Designing an antibody Fv against a YopX domain protein

The target is a YopX protein domain-containing protein from Bacteroidota.

Target sequence: MVRFTHLGTWGNPYSYRLEQNKSQITATYSKTDGLGGYQAGKRIEQGSKKMNLEKWNAVIEKMNSIDFWNIGTHDENIILDGEEWIFEALIDGRYHFITRNSPDHYDGKDFAELCDLVVHVYNE

Starting Fv, numbered sequentially along each chain: VH: EVQLVESGGGLVQPGGSLRLSCAASEILFSRYGFRWVRQAPGKGLEWVSDILRSGLTFYADSVKGRFSISRDNSKNTMYLQMSDLRAEDTAVYYCARRDVFPPPPDNVWGQGTTVTVSS VL: DIQMTQSPASLSASVGDRVTISCQASQDIDVNVNWYQHKPGRAPKLLIFDSSKLATGVPSRFSGSGSGTHFTLTISSLQPEDIATYYCLQKFGTPLTFGGGTKVEIK

In silico complex, binder last:
Amino acid sequence: MVRFTHLGTWGNPYSYRLEQNKSQITATYSKTDGLGGYQAGKRIEQGSKKMNLEKWNAVIEKMNSIDFWNIGTHDENIILDGEEWIFEALIDGRYHFITRNSPDHYDGKDFAELCDLVVHVYNE
Amino acid sequence: EVQLVESGGGLVQPGGSLRLSCAASEILFSRYGFRWVRQAPGKGLEWVSDILRSGLTFYADSVKGRFSISRDNSKNTMYLQMSDLRAEDTAVYYCARRDVFPPPPDNVWGQGTTVTVSS
Amino acid sequence: DIQMTQSPASLSASVGDRVTISCQASQDIDVNVNWYQHKPGRAPKLLIFDSSKLATGVPSRFSGSGSGTHFTLTISSLQPEDIATYYCLQKFGTPLTFGGGTKVEIK
């Protein structure tokens, strides 16, 4: 399972979840009416669909290419009016997560690209 | 208001090359993916290529190995380098912006540029 | 490659008629279908994404349904400005593939 969660200062929280069960990939989008950062709120928009295995493999390949499992969960970068980007993975019993504040504004590009890829493969 | 403008179309002989450009008026060009779709005369729409905001690329089988999609974020421009052109590549080529944040996905298209491959 | 078979190839209807256009996928693609409107001399326009979700700014007379292999686009009350060719697109697998199109005309 992988999940990207976006907590924006000016927008509603949302998440994309990809889950593998054997060769079947299920992708879920969820959006809530809470404030970004610390308020989950009530779910106001959602969708679920099957996803092609090749798209899942592309996400896994990107995780490997950036060395996801060895990247520190937090850094010290803070952006005024920033956004919190959270990427979690649970694969073969191994769990890891990364959180960054507006990583597209600094050396968080690899992490930002991983998150963007999840959004892209869902929205096509 | 966001606009996409294609350019670089024209008449070319079989085996020739052209580079199409898709210029965006968007100052946040680097936050979007882009797509090429074409329509041959008297035919339907055909997906050609995607480029993600990350730079990852995807191609239709009919153009794989001959076409190369790229982007220059400093110029707010996406490109389609076409090589070894064939008569079946004759079409109107449209560029489209792929919205990755927030959904929904496709919301901006160009008006098209015409490529004619003929002796 | 996943094929999308679209029917009918063309249709004529009167203003106010309900119009239904079908797409058939060569394999189960769940809800991974978009619908596009293409008017002569204009860029294509997204109408429906993920089988049934209405794109921003699209009139509510447009609707989509289906999952698996069979999909429909419905115009509940045909208007003169709806003269166009309509295309389904599958986005489950690469390469992305369009249906052959349905040309809609007014009687």

All structures and changes in binding described here are predicted by computer, and none has been measured.

1. Light Asp28 forms a salt bridge with target Lys50, while light Asn32 hydrogen-bonds to target Lys49 and the Lys50 backbone. What happens with light D28W and N32W?

Result: The candidate scores level with the starting design, which remains the current lead. Light Trp28 rests against target Lys50, and light Trp32 keeps the backbone bond while touching target Lys49, Lys50, Met51, Lys55, Val121 and Tyr122. The extra packing may only repay the lost polar contacts, including a bond from heavy Arg98 to the target Asn123 backbone.

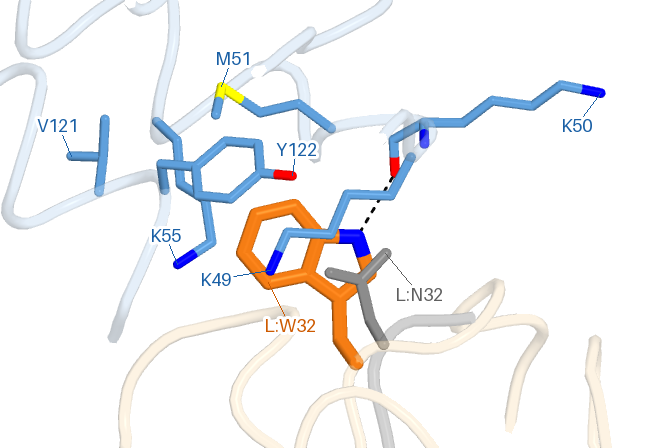
Light N32W, with the old side chain gray, the new one orange, and target Lys49, Lys50, Met51, Lys55, Val121 and Tyr122 blue. Only one of the repeated predictions is pictured each time, with dashes for its possible hydrogen bonds; the discussion ignores those that don't recur across predictions.

2. Heavy Arg53 makes salt bridges with target Asp104 and Asp116. How does heavy R53K, which keeps the charge, compare?

Result: It scores about the same as the current lead and is not kept. The lysine pairs with target Glu83 and Asp104 and lies against Trp85, suggesting that this acidic patch accommodates either positive side chain.

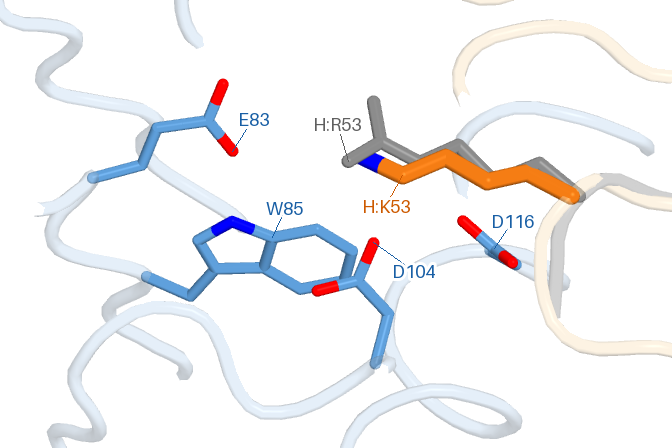
Heavy R53K near target Glu83, Trp85, Asp104 and Asp116, with the old binder laid onto the new pose.

3. Heavy Asp50 sits near target Glu124, another negative charge, and light Asp28 pairs with target Lys50. What do heavy D50N and light D28Y do together?

Result: The pair scores below the current lead. Target Glu124 gains a hydrogen bond from heavy Asn50 and a salt bridge from heavy Arg35, but light Tyr28 merely leans on target Lys50, and heavy Arg98 loses its bond to target Asn123. The losses may outweigh the gains, though neither mutation can be singled out.

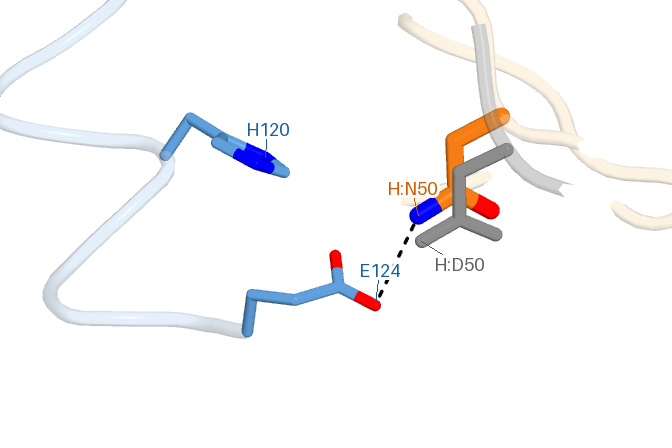
Heavy D50N beside target His120 and Glu124.

4. Heavy Arg35 only grazes target Glu124. What is the effect of heavy R35Y?

Result: This candidate scores below the current lead. The tyrosine finds no lasting contact, and the bond from heavy Arg98 to target Asn123 disappears. The positive charge at heavy position 35 may help offset the repulsion between heavy Asp50 and target Glu124.

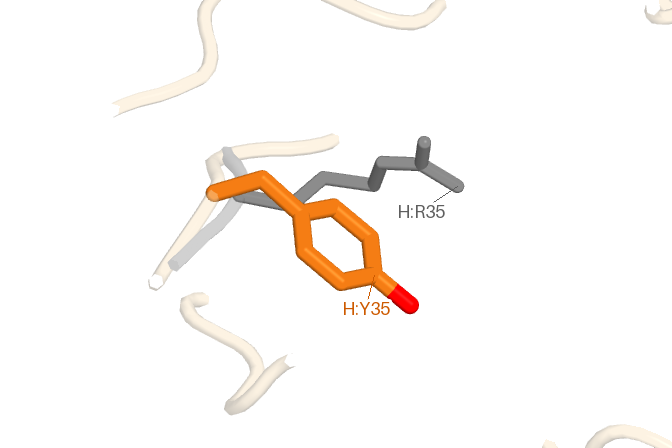
Heavy R35Y, with the old binder laid onto the new pose and no target residue near enough to draw.

5. Light Asp30 lies against target Lys49 and Lys50 and hydrogen-bonds to the latter's backbone, while light Leu96 touches target Glu124. How do light D30I and L96Y fare?

Result: They score far below the current lead, and the binder cannot be placed reliably. Isoleucine offers the lysines neither charge nor a side-chain hydrogen bond, and tyrosine might crowd target Glu124, but both explanations are conjecture.

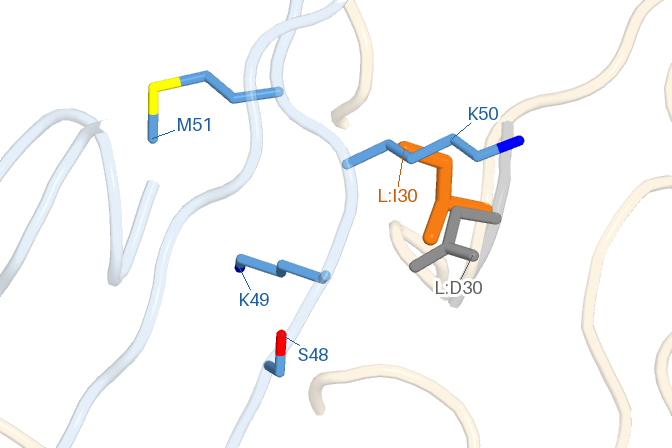
Light D30I laid onto the earlier design's pose, near target Ser48, Lys49, Lys50 and Met51.

6. Heavy Arg35 brushes target Glu124. Light Lys91 contacts that glutamate too, sits near the like-charged target Lys49, and bonds through its backbone to target Lys55. What follows from heavy R35L with light K91H?

Result: The combination scores below the current lead. Light His91 keeps the bond to target Lys55 and adds one to the Glu124 backbone, whereas heavy Leu35 has no stable partner. Losing the arginine is a plausible cause, given candidate 4.

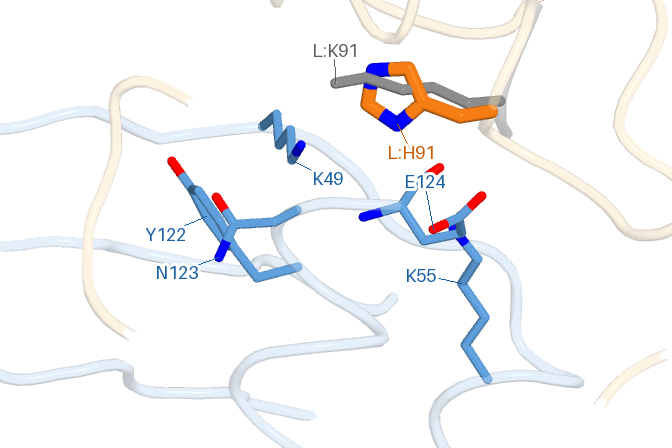
Light K91H among target Lys49, Lys55, Tyr122, Asn123 and Glu124.

7. Heavy Arg98 hydrogen-bonds to the backbone of target Asn123 and Glu124, and light Phe92 rests on target Met51 and Asn52. Where do heavy R98Y and light F92L leave the design?

Result: It scores far below the current lead, with no dependable arrangement of the complex. The loss of the arginine's bonds, the aromatic ring or both could be responsible.

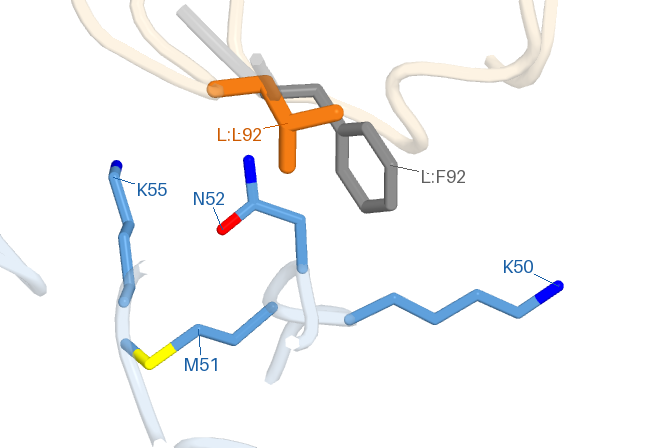
Light F92L with target Lys50, Met51, Asn52 and Lys55.

8. Light Leu96 sits against target Glu124. What does light L96F do alone?

Result: It scores below the current lead. The phenylalanine hardly reaches target Glu124, although heavy Arg98 gains contact with target His120 and the light Phe92 backbone bonds to target Asn52. A rigid ring probably fits here less well than leucine, which may also bear on candidate 5.

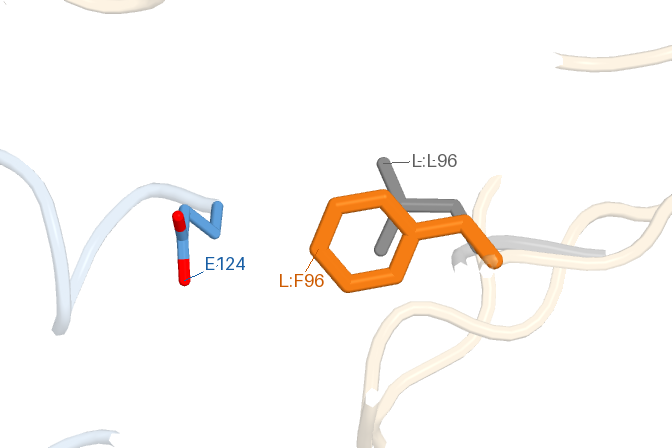
Light L96F next to target Glu124.

9. Light Asp50 forms a salt bridge with target Lys49. What comes of reversing its charge with light D50R?

Result: The reversal scores far below the current lead. The arginine hydrogen-bonds to target Tyr122, but the salt bridge is gone. Target Lys49 apparently needs an acidic partner here.

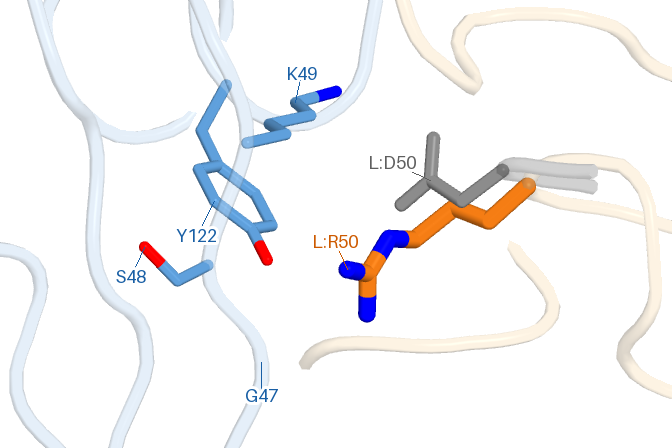
Light D50R near target Gly47, Ser48, Lys49 and Tyr122.

10. Heavy Arg35 lies at the fringe of target Glu124, and heavy Arg53 pairs with target Asp104 and Asp116. How does a candidate with heavy R35H and R53N perform?

Result: It scores below the current lead. Heavy His35 makes no persistent contact, heavy Asn53 bonds to the target Glu113 backbone, and heavy Arg31 takes over the bridge to target Asp116. Light Asn32 also loses its bond to target Lys49. Removal of heavy Arg35 is again a suspect, though not isolated.

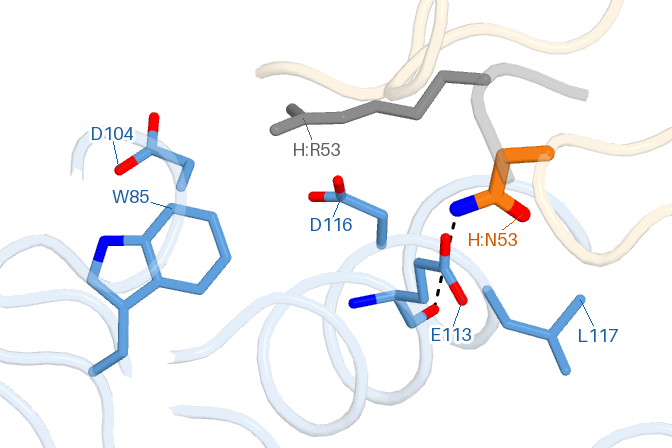
Heavy R53N with target Trp85, Asp104, Glu113, Asp116 and Leu117.

11. Heavy Leu56 meets target Leu117, and light Phe92 covers target Met51 and Asn52. What do heavy L56T and light F92S bring?

Result: Together they score far below the current lead and yield no trustworthy pose. Small polar side chains presumably give up hydrophobic packing at one site or both.

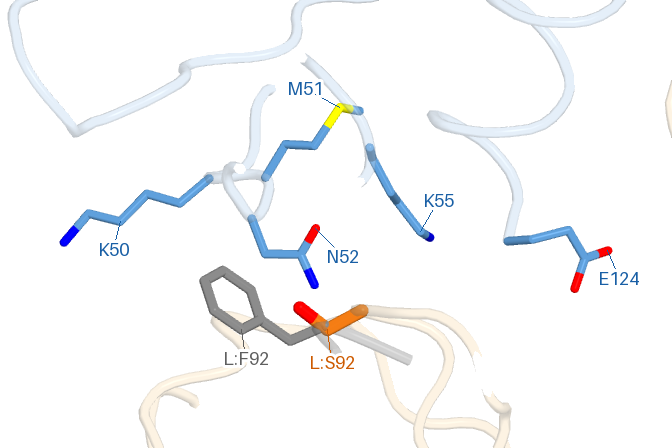
Light F92S with target Lys50, Met51, Asn52, Lys55 and Glu124.

12. Heavy Val100, in CDR-H3, only skims target Val119, His120 and Asn123. What does heavy V100P change?

Result: The candidate scores above the current lead and replaces it. Proline itself makes only glancing contact with target Tyr16, Val119 and Asn123. Elsewhere, heavy Asp50 now meets target His120, heavy Phe58 meets target Leu117, and heavy Arg53 bridges to target Glu83. Proline restricts the backbone, so it may favor a loop shape that seats the heavy chain better.

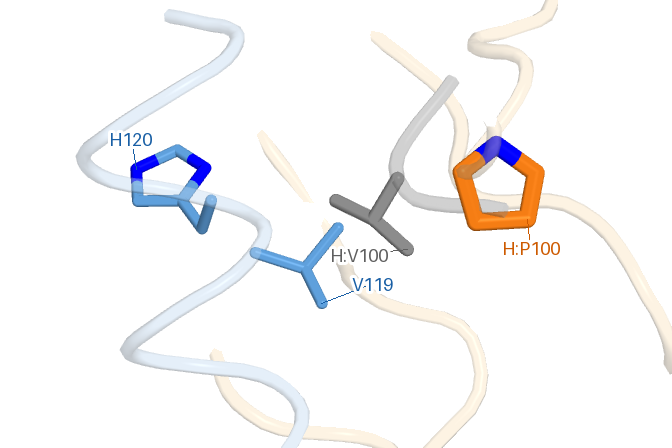
Heavy V100P beside target Val119 and His120.

13. Light Asp30 bonds to the target Lys50 backbone. Light Phe92 lies on target Met51 and Asn52, its own backbone bonded to target Lys55. What is the outcome of light D30S with F92L?

Result: This pair scores far below the current lead, and its placement is uncertain. Every candidate lacking light Phe92 has behaved this way, which implicates the ring, although each carries a second mutation.

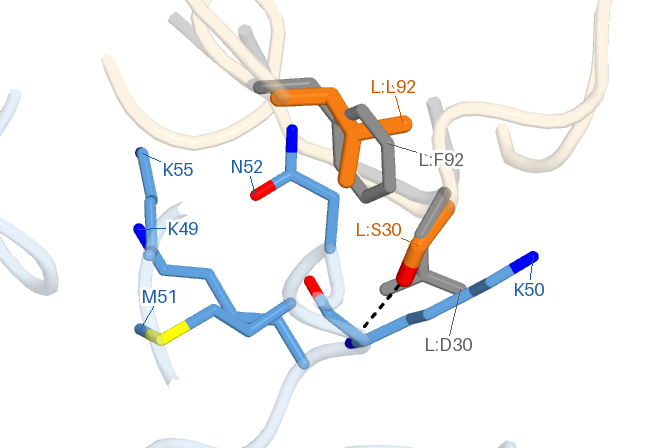
Light D30S and F92L near target Lys49, Lys50, Met51, Asn52 and Lys55.

14. Light Gly93 makes faint contact with target Asn52 and Lys55. How does light G93S compare?

Result: It scores on a par with the current lead and is set aside. The serine just reaches target Asn52 and Glu54, probably too lightly to matter. Light Lys53 gains a bond to the target Gln46 backbone, while heavy Phe58 leaves target Leu117.

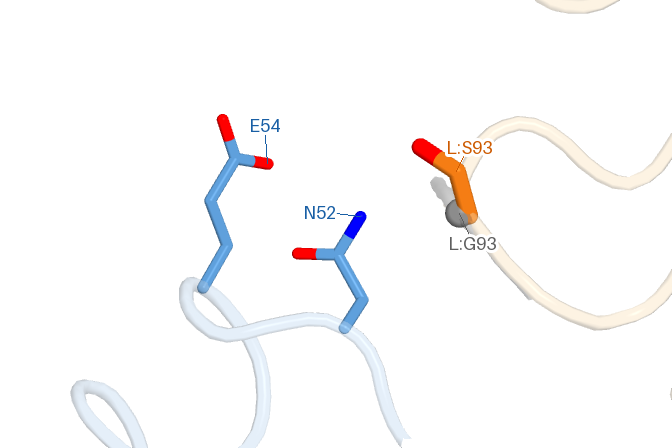
Light G93S beside target Asn52 and Glu54.

15. In the current lead, heavy Arg53 bridges to target Glu83 and Asp104 and touches Trp85. Heavy Ser54 contacts target Ala112, Glu113 and Asp116, bonding to the last through both backbone and side chain. What happens with heavy R53P and S54A?

Result: The candidate scores above the current lead and takes its place. Heavy Pro53 rests on target Asp116, and heavy Ala54 keeps the backbone bond and the contacts with target Ala112 and Glu113. The contacts alone do not explain the gain, since salt bridges are lost; a stiffer, more compact CDR-H2 may suit this target helix.

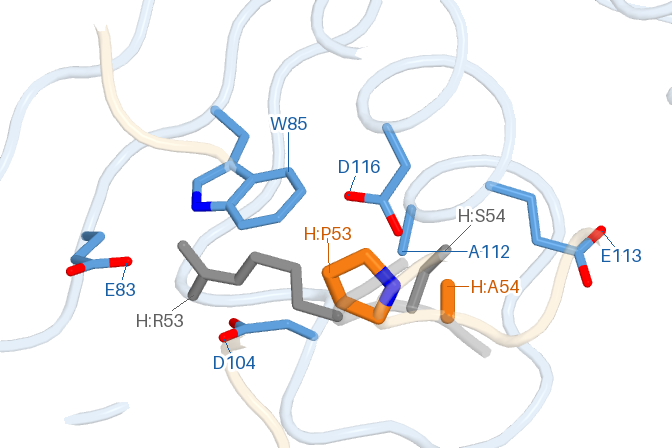
Heavy R53P and S54A with target Glu83, Trp85, Asp104, Ala112, Glu113 and Asp116.

16. Light Thr94 scarcely reaches target Glu54 and Glu124, and light Pro95 has no regular target contact. What do light T94L and P95Q do?

Result: They score above the current lead and are carried forward. Light Leu94 lies along target Glu54 and Lys55 and bonds through its backbone to that glutamate, while light Gln95 stays off the target. Heavy Arg35 gains a salt bridge to target Glu124, heavy Asp50 no longer sits close to that charge, and light Lys91 replaces heavy Arg98 in bonding to target Asn123. Removing proline may let CDR-L3 bring the leucine into place, but the two effects cannot be separated.

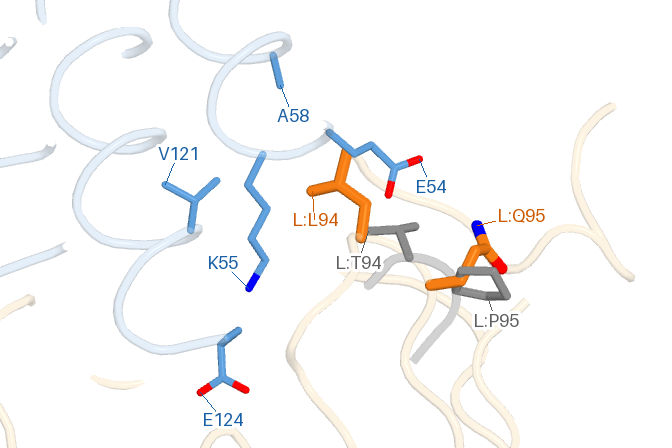
Light T94L and P95Q near target Glu54, Lys55, Ala58, Val121 and Glu124.

The best design overall carries heavy R53P, S54A and V100P with light T94L and P95Q. It scores far above the start, and its interface is predicted with confidence.

Final sequence: VH: EVQLVESGGGLVQPGGSLRLSCAASEILFSRYGFRWVRQAPGKGLEWVSDILPAGLTFYADSVKGRFSISRDNSKNTMYLQMSDLRAEDTAVYYCARRDPFPPPPDNVWGQGTTVTVSS VL: DIQMTQSPASLSASVGDRVTISCQASQDIDVNVNWYQHKPGRAPKLLIFDSSKLATGVPSRFSGSGSGTHFTLTISSLQPEDIATYYCLQKFGLQLTFGGGTKVEIK

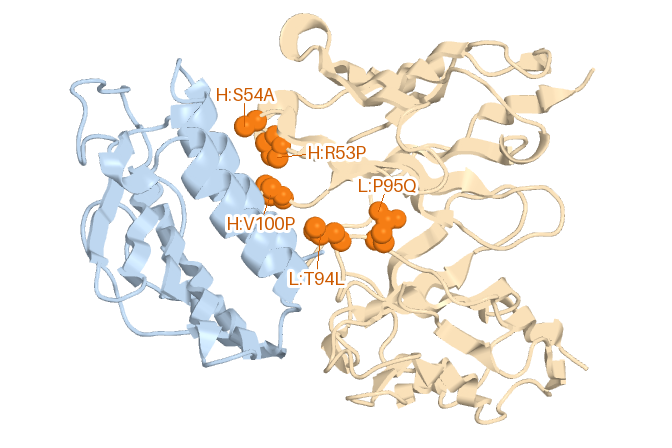
The final complex, with the target pale blue, the binder pale orange, and side chains that differ from the start as orange spheres.

On the light chain, the predictions favor acidic and polar side chains facing target Lys49 and Lys50, most clearly light Asp50, supported by light Asp28, Asp30 and Asn32. They also appear to favor aromatic light Phe92 over target Met51 and Asn52, and light Leu94, paired with Gln95, against target Glu54 and Lys55.

On the heavy chain, they favor compact Pro53 and Ala54 against the target helix, where heavy Leu52, Leu56 and Phe58 cover target Leu117 and His120. Proline suits heavy position 100, next to heavy Phe101, which contacts target Tyr14 and Val119. Positive heavy Arg35 and Arg98 complement target Glu124.

For predicted binding, the changes to avoid are a positive charge at light position 50, a ring at light position 96, loss of heavy Arg35 and, less certainly, a smaller residue at light position 92. Extra aromatic bulk brings no computed gain, whereas every improvement adds or removes a proline, suggesting that this target rewards loop shape as well as direct contact.